Varying a minibinder against pyridoxamine 5-phosphate oxidase

The target was a pyridoxamine 5-phosphate oxidase from Opitutae, possibly a single domain of the protein.

Target sequence: MTENKDTIPQSAHTGYASLLSGFQSIQLGTVSANGTPEASYAPAVLTESRDFYVHVSELSAHTANLRDTQKASVLLIEDEETCEQIFARKRVTYACDTAEVERDSAEWKDAMERFSEKFGGIMNHLKGMQDFHLIRLSPKSGRLVVGFGQAYDISGEQMETLSHVRGFNGKGHRNEPATAHAK

The 72-residue starting binder: HESPADRARRRRGKRLLLELRRSMRAAGSSPEDVQMAFDYIVLHFPPLAAFAARLLEKYKAGDDTDDDDLDD

Co-folded model of the target and the binder:
Amino acid sequence: MTENKDTIPQSAHTGYASLLSGFQSIQLGTVSANGTPEASYAPAVLTESRDFYVHVSELSAHTANLRDTQKASVLLIEDEETCEQIFARKRVTYACDTAEVERDSAEWKDAMERFSEKFGGIMNHLKGMQDFHLIRLSPKSGRLVVGFGQAYDISGEQMETLSHVRGFNGKGHRNEPATAHAK
Amino acid sequence: HESPADRARRRRGKRLLLELRRSMRAAGSSPEDVQMAFDYIVLHFPPLAAFAARLLEKYKAGDDTDDDDLDD
């Protein structure tokens, strides 16, 4: 993983990794073909290529939205009850392209195996149901927040690069010690 | 009042729950596992809740007879 700036704090990298490894579901922002927004969530897996997969039923509006518009926003956010500061909850937001994964393709089989490993035996029952669709969500850009004044843009082919949010004139922030939130 | 689209969705959801019940019965799934799976489906379309609850009670009782409500 390459750093985009000379001194991205390790706490930012650690916080990012923690959010990506600790989730069971993702929060979704989707839009219908008619422009109606939908807030929802779905159980998800994340692969080494930094793609998310959801296995979603035609019963829900987000399934049609993901298939019809091929776009989604993904939110991973720490729980309110365990957060240190409600105004700065640790979170990742991604802007994603989406695509349906063909049933019984190599990609489909790999993702469904990961779903079974992560979520257990219920997946053996769900994966055979034609009503469910496997959707790949591919992040194109993102933002990480790990605390006050600790916001970073996420970029790179595997969403591996953190950079300080750019200032007015396009100059990078001077790197500050991990005590940036000290008062 | 239920729209034609929601009526079609409800009918599809009922068939999905019946398919899930059959699959889980064949696997010998516990009532607790069946309840969790049914609750998951109901989250996708909450109007299924009454049907799912009735189907779960039949599962607990060992009653796998088809439900006439499917045609609603």
């Amino acid at each position: 993983m390459t750093e985009n700036k000379d001194t991205i704090p390790q706490s930012a990298h650690t916080g990012y990794a923690s959010l990506l490894s600790g989730f069971q579901s993702i929060q979704l922002g989707t839009v219908s073909a008619n422009g109606t927004p939908e807030a929802s969530y779905a159980p998800a897996v994340l692969t080494e290529s930094r793609d998310f997969y959801v296995h979603v039923s035609e019963l829900s509006a987000h399934t049609a939205n993901l298939r019809d518009t091929q776009k989604a926003s993904v939110l991973l956010i720490e729980d309110e009850e365990t957060c240190e500061q409600i105004f700065a909850r640790k979170r990742v937001t991604y802007a994603c392209d989406t695509a349906e994964v063909e049933r019984d393709s190599a990609e489909w089989k790999d993702a469904m195996e990961r779903f079974s490993e992560k979520f257990g035996g219920i997946m053996n029952h769900l994966k055979g149901m034609q009503d469910f669709h496997l959707i790949r969500l591919s992040p194109k850009s993102g933002r990480l927040v790990v605390g006050f004044g600790q916001a970073y843009d996420i970029s790179g082919e595997q969403m591996e690069t953190l950079s300080h949010v750019r200032g007015f004139n396009g100059k990078g922030h001077r790197n500050e010690p991990a005590t940036a939130h000290a008062k | 009042h239920e729209s034609p689209a929601d009526r079609a969705r409800r009918r599809r959801g009922k068939r999905l729950l019946l398919e899930l019940r059959r699959s889980m019965r064949a696997a010998g799934s516990s009532p607790e596992d069946v309840q969790m799976a049914f609750d998951y489906i109901v989250l996708h379309f909450p109007p299924l809740a009454a049907f799912a609850a009735r189907l779960l009670e039949k599962y607990k009782a060992g009653d796998d007879t088809d439900d006439d409500d499917l045609d609603d």

The target's site combined strand residues such as Pro43, His55 and Phe132, a loop from Glu58 to Ser60, and a largely helical stretch from Phe115 to Met129. Each trial altered the best binder so far, the incumbent, and was compared with it. All structures and effects came from computational prediction, and none was measured.

Introduced into the binder in trial 1, p.Ser29Thr gave a predicted affinity that was conserved. This loop position went from grazing target His125 to hydrogen bonding with it, without evident benefit, and serine stayed.

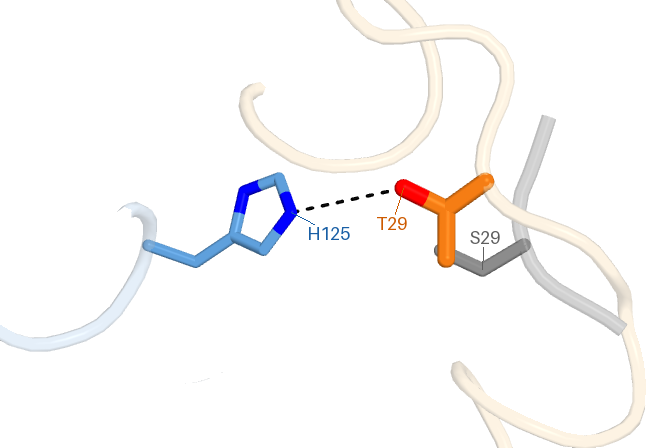
The change p.Ser29Thr beside target His125, with the old side chain gray, the new one orange and target residues blue. In every panel, a dashed line is a polar contact in that particular model; only those that persist from model to model count as bonds in the text.

As far as modelled binding went, p.Arg12Asn + p.Ile41Asp in trial 2 was severely detrimental, leaving no reliable complex. Arg12, in the binder's first helix, had formed a salt bridge with target Glu58, while Ile41, in the second, had rested on target Phe132. Losing the charge pair or placing a carboxylate against an aromatic ring could each have been costly.

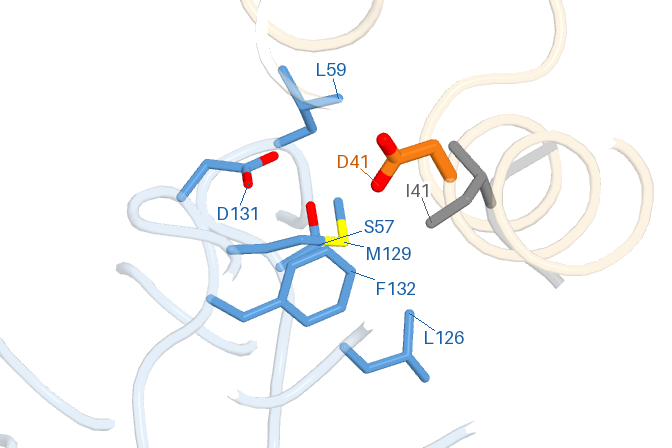
The change p.Ile41Asp among target Leu59, Leu126 and Phe132.

In trial 3, computed binding strength for the p.Arg9Tyr + p.Leu48Phe variant seemed lower than for the incumbent. Tyr9 added a hydrogen bond to the backbone of target Leu59, which position 48 still only brushed. Binder His44, however, lost its contacts with target Ser57, Leu59 and Ser60, perhaps outweighing the gain.

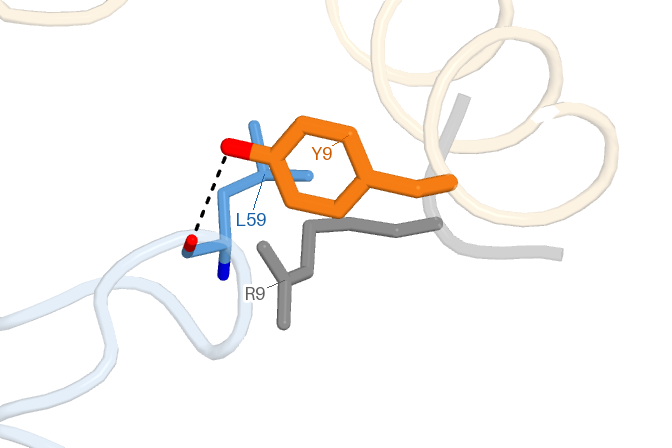
The change p.Arg9Tyr beside target Leu59.

The predicted effect of p.Glu19Ala on binding, in trial 4, was neutral. Alanine still touched target Met129 from the first helix, although binder Leu20 no longer did. The carboxylate apparently contributed little, but with nothing gained, glutamate remained.

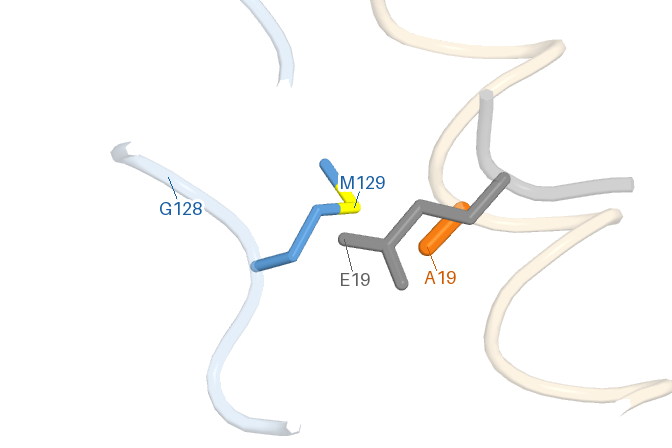
The change p.Glu19Ala near target Gly128 and Met129.

Modelled binding with p.Ile41Met + p.Pro47Ser worsened in trial 5. Met41 still met target Phe132, and position 47 made no lasting target contact either way. Binder Leu16, Met36 and His44 each lost packing, suggesting that the longer side chain or the loss of a rigid proline had shifted the helices.

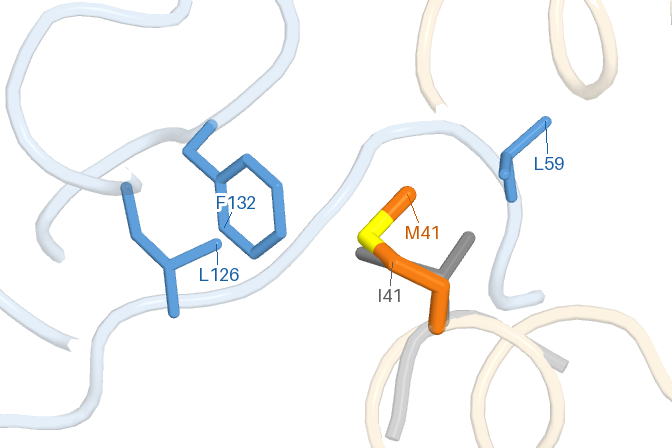
The change p.Ile41Met near target Leu59, Leu126 and Phe132.

Introduced in trial 6, p.Arg12Lys + p.Phe45Trp gave a predicted affinity that was improved. Lys12 kept the salt bridge to target Glu58 and added one to Asp131, while Trp45, in a loop, only skimmed the target. Binder Leu20 gained packing on target Leu126, and binder Met24 and Asp33 on Ile122. An amine between two carboxylates was a plausible cause, though neither change was tested alone. Both entered the incumbent.

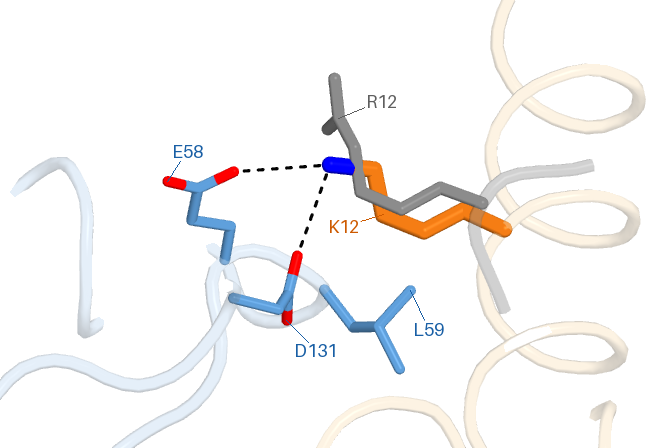
The change p.Arg12Lys with target Glu58, Leu59 and Asp131.

For predicted binding, p.Gly13Trp + p.Ala37Val in trial 7 was strongly detrimental, and no dependable arrangement emerged. Binder Gly13 had lain just beside target Leu59, and Ala37 against target Ile122. Either small residue may have occupied a space too tight for its replacement.

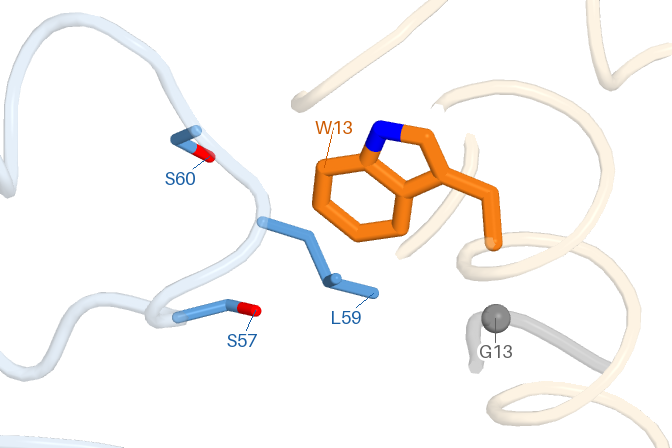
The change p.Gly13Trp near target Ser57, Leu59 and Ser60.

In trial 8, computed binding strength for the p.Ile41Val variant seemed higher than for the incumbent, which it replaced. Valine kept the packing on target Phe132, while binder Leu43 lost touch with target Tyr41, and binder His44 with Leu59. These contacts did not explain the gain. Considering the earlier aspartate and methionine, a compact hydrophobic residue may simply have fitted best.

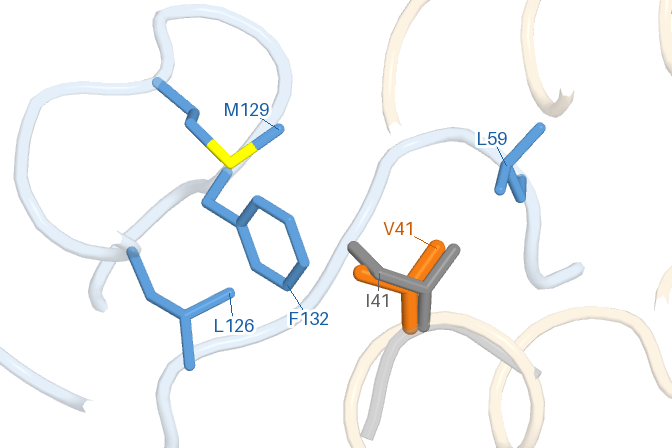
The change p.Ile41Val among target Leu59, Leu126, Met129 and Phe132.

The modelled effect of p.Arg9Lys + p.Lys12Gln + p.Glu19Ile + p.His44Asn, in trial 9, was detrimental. Lys9 hydrogen bonded to the backbone of target Leu59, but Gln12 offered only neutral hydrogen bonds to target Glu58 and Asp131, and Ile19 left Met129. Asn44 bonded to target Ser57 and Ser60 yet lacked the histidine ring's packing on Val56 and Phe132. Lost charge and lost packing may both have mattered.

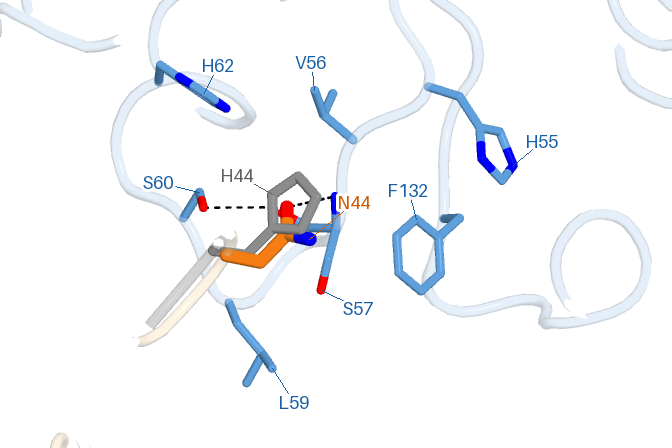
The change p.His44Asn among target Val56, Ser57, Ser60 and Phe132.

Predicted binding with p.Leu43Lys worsened in trial 10. This second-helix residue exchanged packing on target Pro43 for contact with target Tyr41, including a hydrogen bond to its backbone, and binder Tyr40 lost target Met123. The new polar bond apparently could not repay the hydrophobic contact given up.

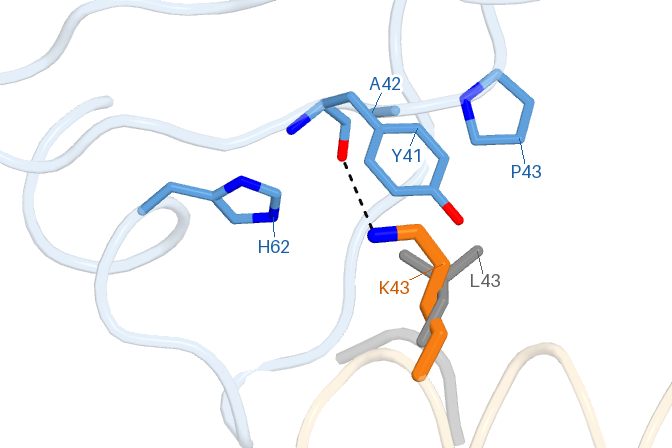
The change p.Leu43Lys near target Tyr41 and Pro43.

Introduced in trial 11, p.Lys12Ala + p.Ala37Glu + p.Tyr40Phe + p.Leu43Val gave a predicted affinity that was badly compromised, with no credible complex. Together they removed the charge facing target Glu58 and Asp131, put an acid beside Ile122 and shortened the side chain on target Pro43. They also deleted binder Tyr40's hydroxyl, its means of hydrogen bonding to target His55. No single culprit could be identified.

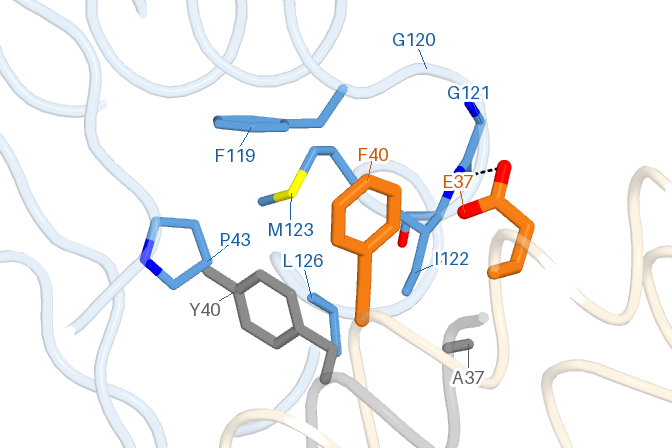
The changes p.Tyr40Phe and p.Ala37Glu near target Pro43, Ile122, Met123 and Leu126.

As far as computed binding went, p.Ala37Thr + p.Tyr40Phe in trial 12 was highly detrimental, again without a trustworthy placement. Crowding at target Ile122 would fit all the larger residues tried at binder position 37, but the missing hydrogen bonds to target His55 offered an equally reasonable explanation.

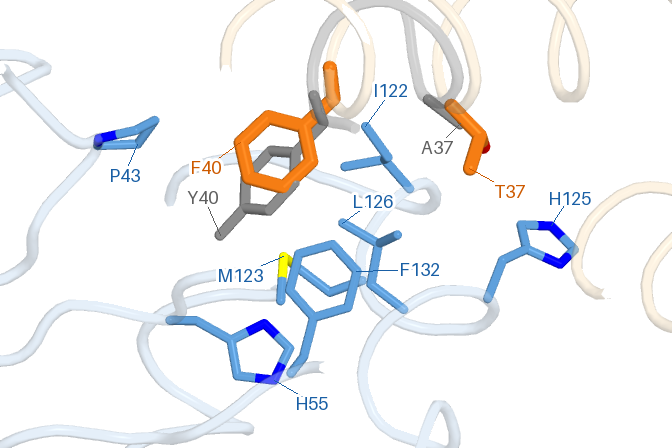
The changes p.Tyr40Phe and p.Ala37Thr near target His55, Ile122 and Phe132.

In trial 13, predicted binding strength for the p.Ser30Pro + p.Met36Arg + p.Asp39Gln + p.Tyr40Trp variant seemed higher than for the incumbent. Trp40 kept tyrosine's packing on target Pro43, Met123, Leu126 and Phe132 and reached Phe115 and Phe119 as well. It retained the hydrogen bond to the His55 backbone, though not to that side chain. Arg36 still lay on target Ile122 and added a bond to the Phe119 backbone, while positions 30 and 39 remained without stable target contacts. An indole, which fills more space and can still donate a hydrogen bond, plausibly suited this pocket, but the credit could not be divided. All four changes were carried forward.

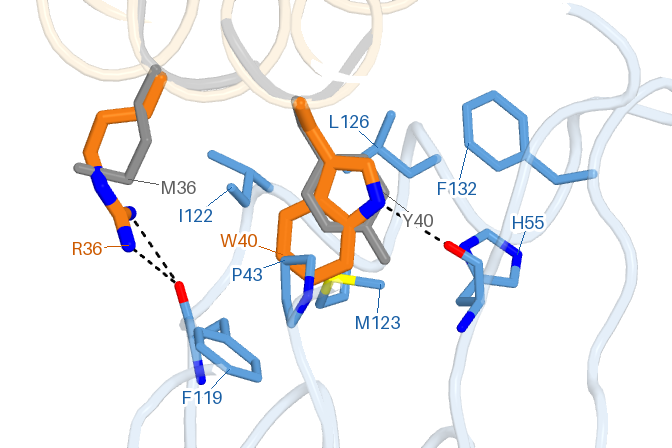
The changes p.Tyr40Trp and p.Met36Arg with target His55, Phe119, Ile122 and Phe132.

The computed effect of p.Arg9Tyr + p.Arg36Ile, in trial 14, was detrimental. Both positions kept their packing, but the arginines' hydrogen bonds to the target backbone at Leu59 and Phe119 disappeared. Long donor side chains probably served these spots better, although Tyr9 had made the Leu59 bond in trial 3.

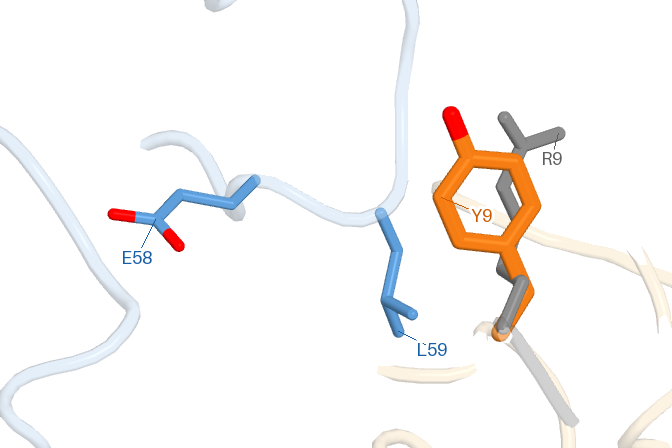
The change p.Arg9Tyr near target Glu58 and Leu59.

Modelled binding with p.Arg9Glu + p.Asp33Glu + p.Trp40Gln + p.Leu48Ser worsened sharply in trial 15, and the binder's position became uncertain. Glutamine could hardly replace Trp40's broad hydrophobic surface, and Glu9 brought negative charge near target Glu58. The other changes, at Asp33 on target Ile122 and at the peripheral Leu48, may also have contributed.

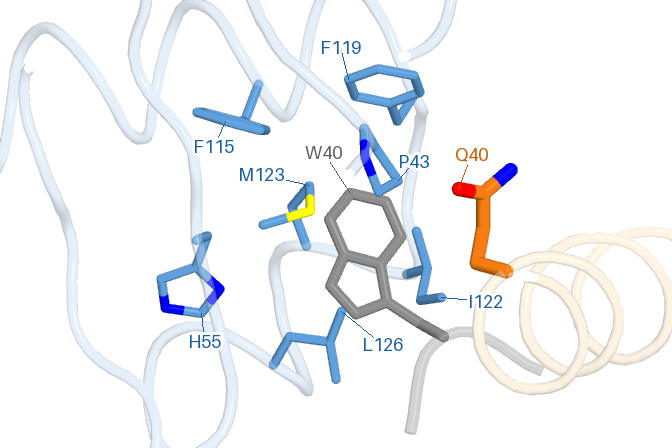
The change p.Trp40Gln among target Phe115, Phe119, Met123 and Leu126.

Introduced in trial 16, p.His44Tyr gave a predicted affinity that was conserved. Tyrosine kept the ring packing, reached target His62 and hydrogen bonded to the backbone of target His55 instead of Ser57. Binder Trp40 lost its own bond to His55, so gains and losses may have cancelled. Histidine stayed.

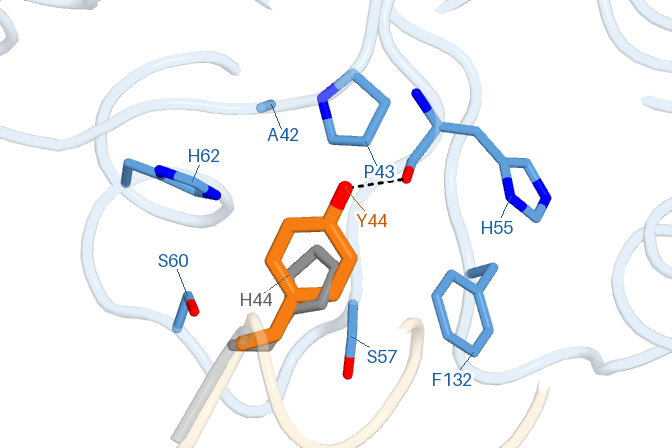
The change p.His44Tyr near target His55, Ser57, His62 and Phe132.

For predicted binding, p.Leu16Arg + p.Glu19Asn + p.Arg36Gly + p.His44Leu in trial 17 was severely detrimental and yielded no convincing complex. Binder Leu16, which had packed on target Leu59 and Met129, became charged, and neighboring position 19 was shortened. Gly36 and Leu44 had no side-chain donors for the target backbone at Phe119 and Ser57, and glycine may also have weakened the helix.

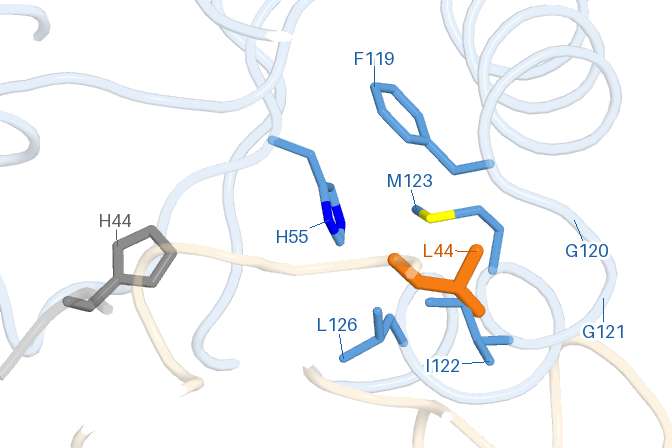
The change p.His44Leu, with the variant overlaid on the earlier design's pose, and target His55, Phe119, Ile122 and Leu126 drawn.

The best design overall came from trial 13 and also carried the changes from trials 6 and 8. It was predicted to bind far better than the start, with a confidently modelled interface.

Final sequence: HESPADRARRRKGKRLLLELRRSMRAAGSPPEDVQRAFQWVVLHWPPLAAFAARLLEKYKAGDDTDDDDLDD

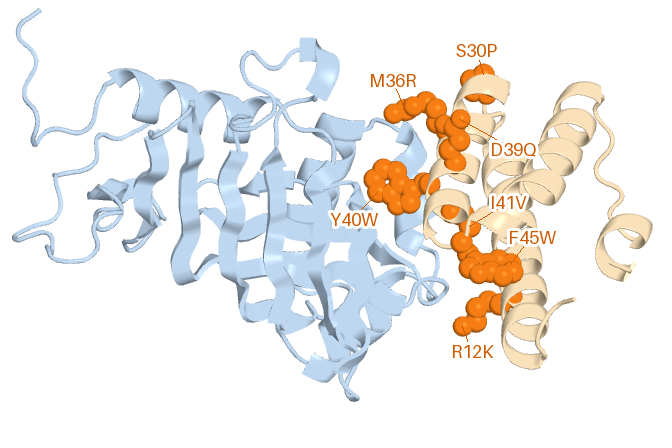
The final complex, with the target pale blue, the binder pale orange and side chains that differ from the start as orange spheres.

The predictions favored a binder whose second helix placed a large aromatic hydrogen-bond donor, tryptophan at position 40, in the target pocket around Phe119, Leu126 and Phe132. Around it they favored valine at 41 against target Phe132, leucine at 43 on target Pro43, alanine at 37 beside Ile122, arginine at 36 reaching the Phe119 backbone, and a polar ring, histidine or tyrosine, at 44. On the first helix they favored lysine at 12 between target Glu58 and Asp131, arginine at 9 by Leu59, and leucines at 16 and 20 against Met129, while positions 19 and 29 allowed some variation.

Designs fared worse in the predictions when they enlarged binder position 13 or 37, put charge at 16, 41 or 43, neutralized 12, or removed the ring or donor at 40 or 44. Most of these warnings came from combined changes and so remained inferences. An added hydrogen bond was not enough by itself, especially where it cost hydrophobic packing.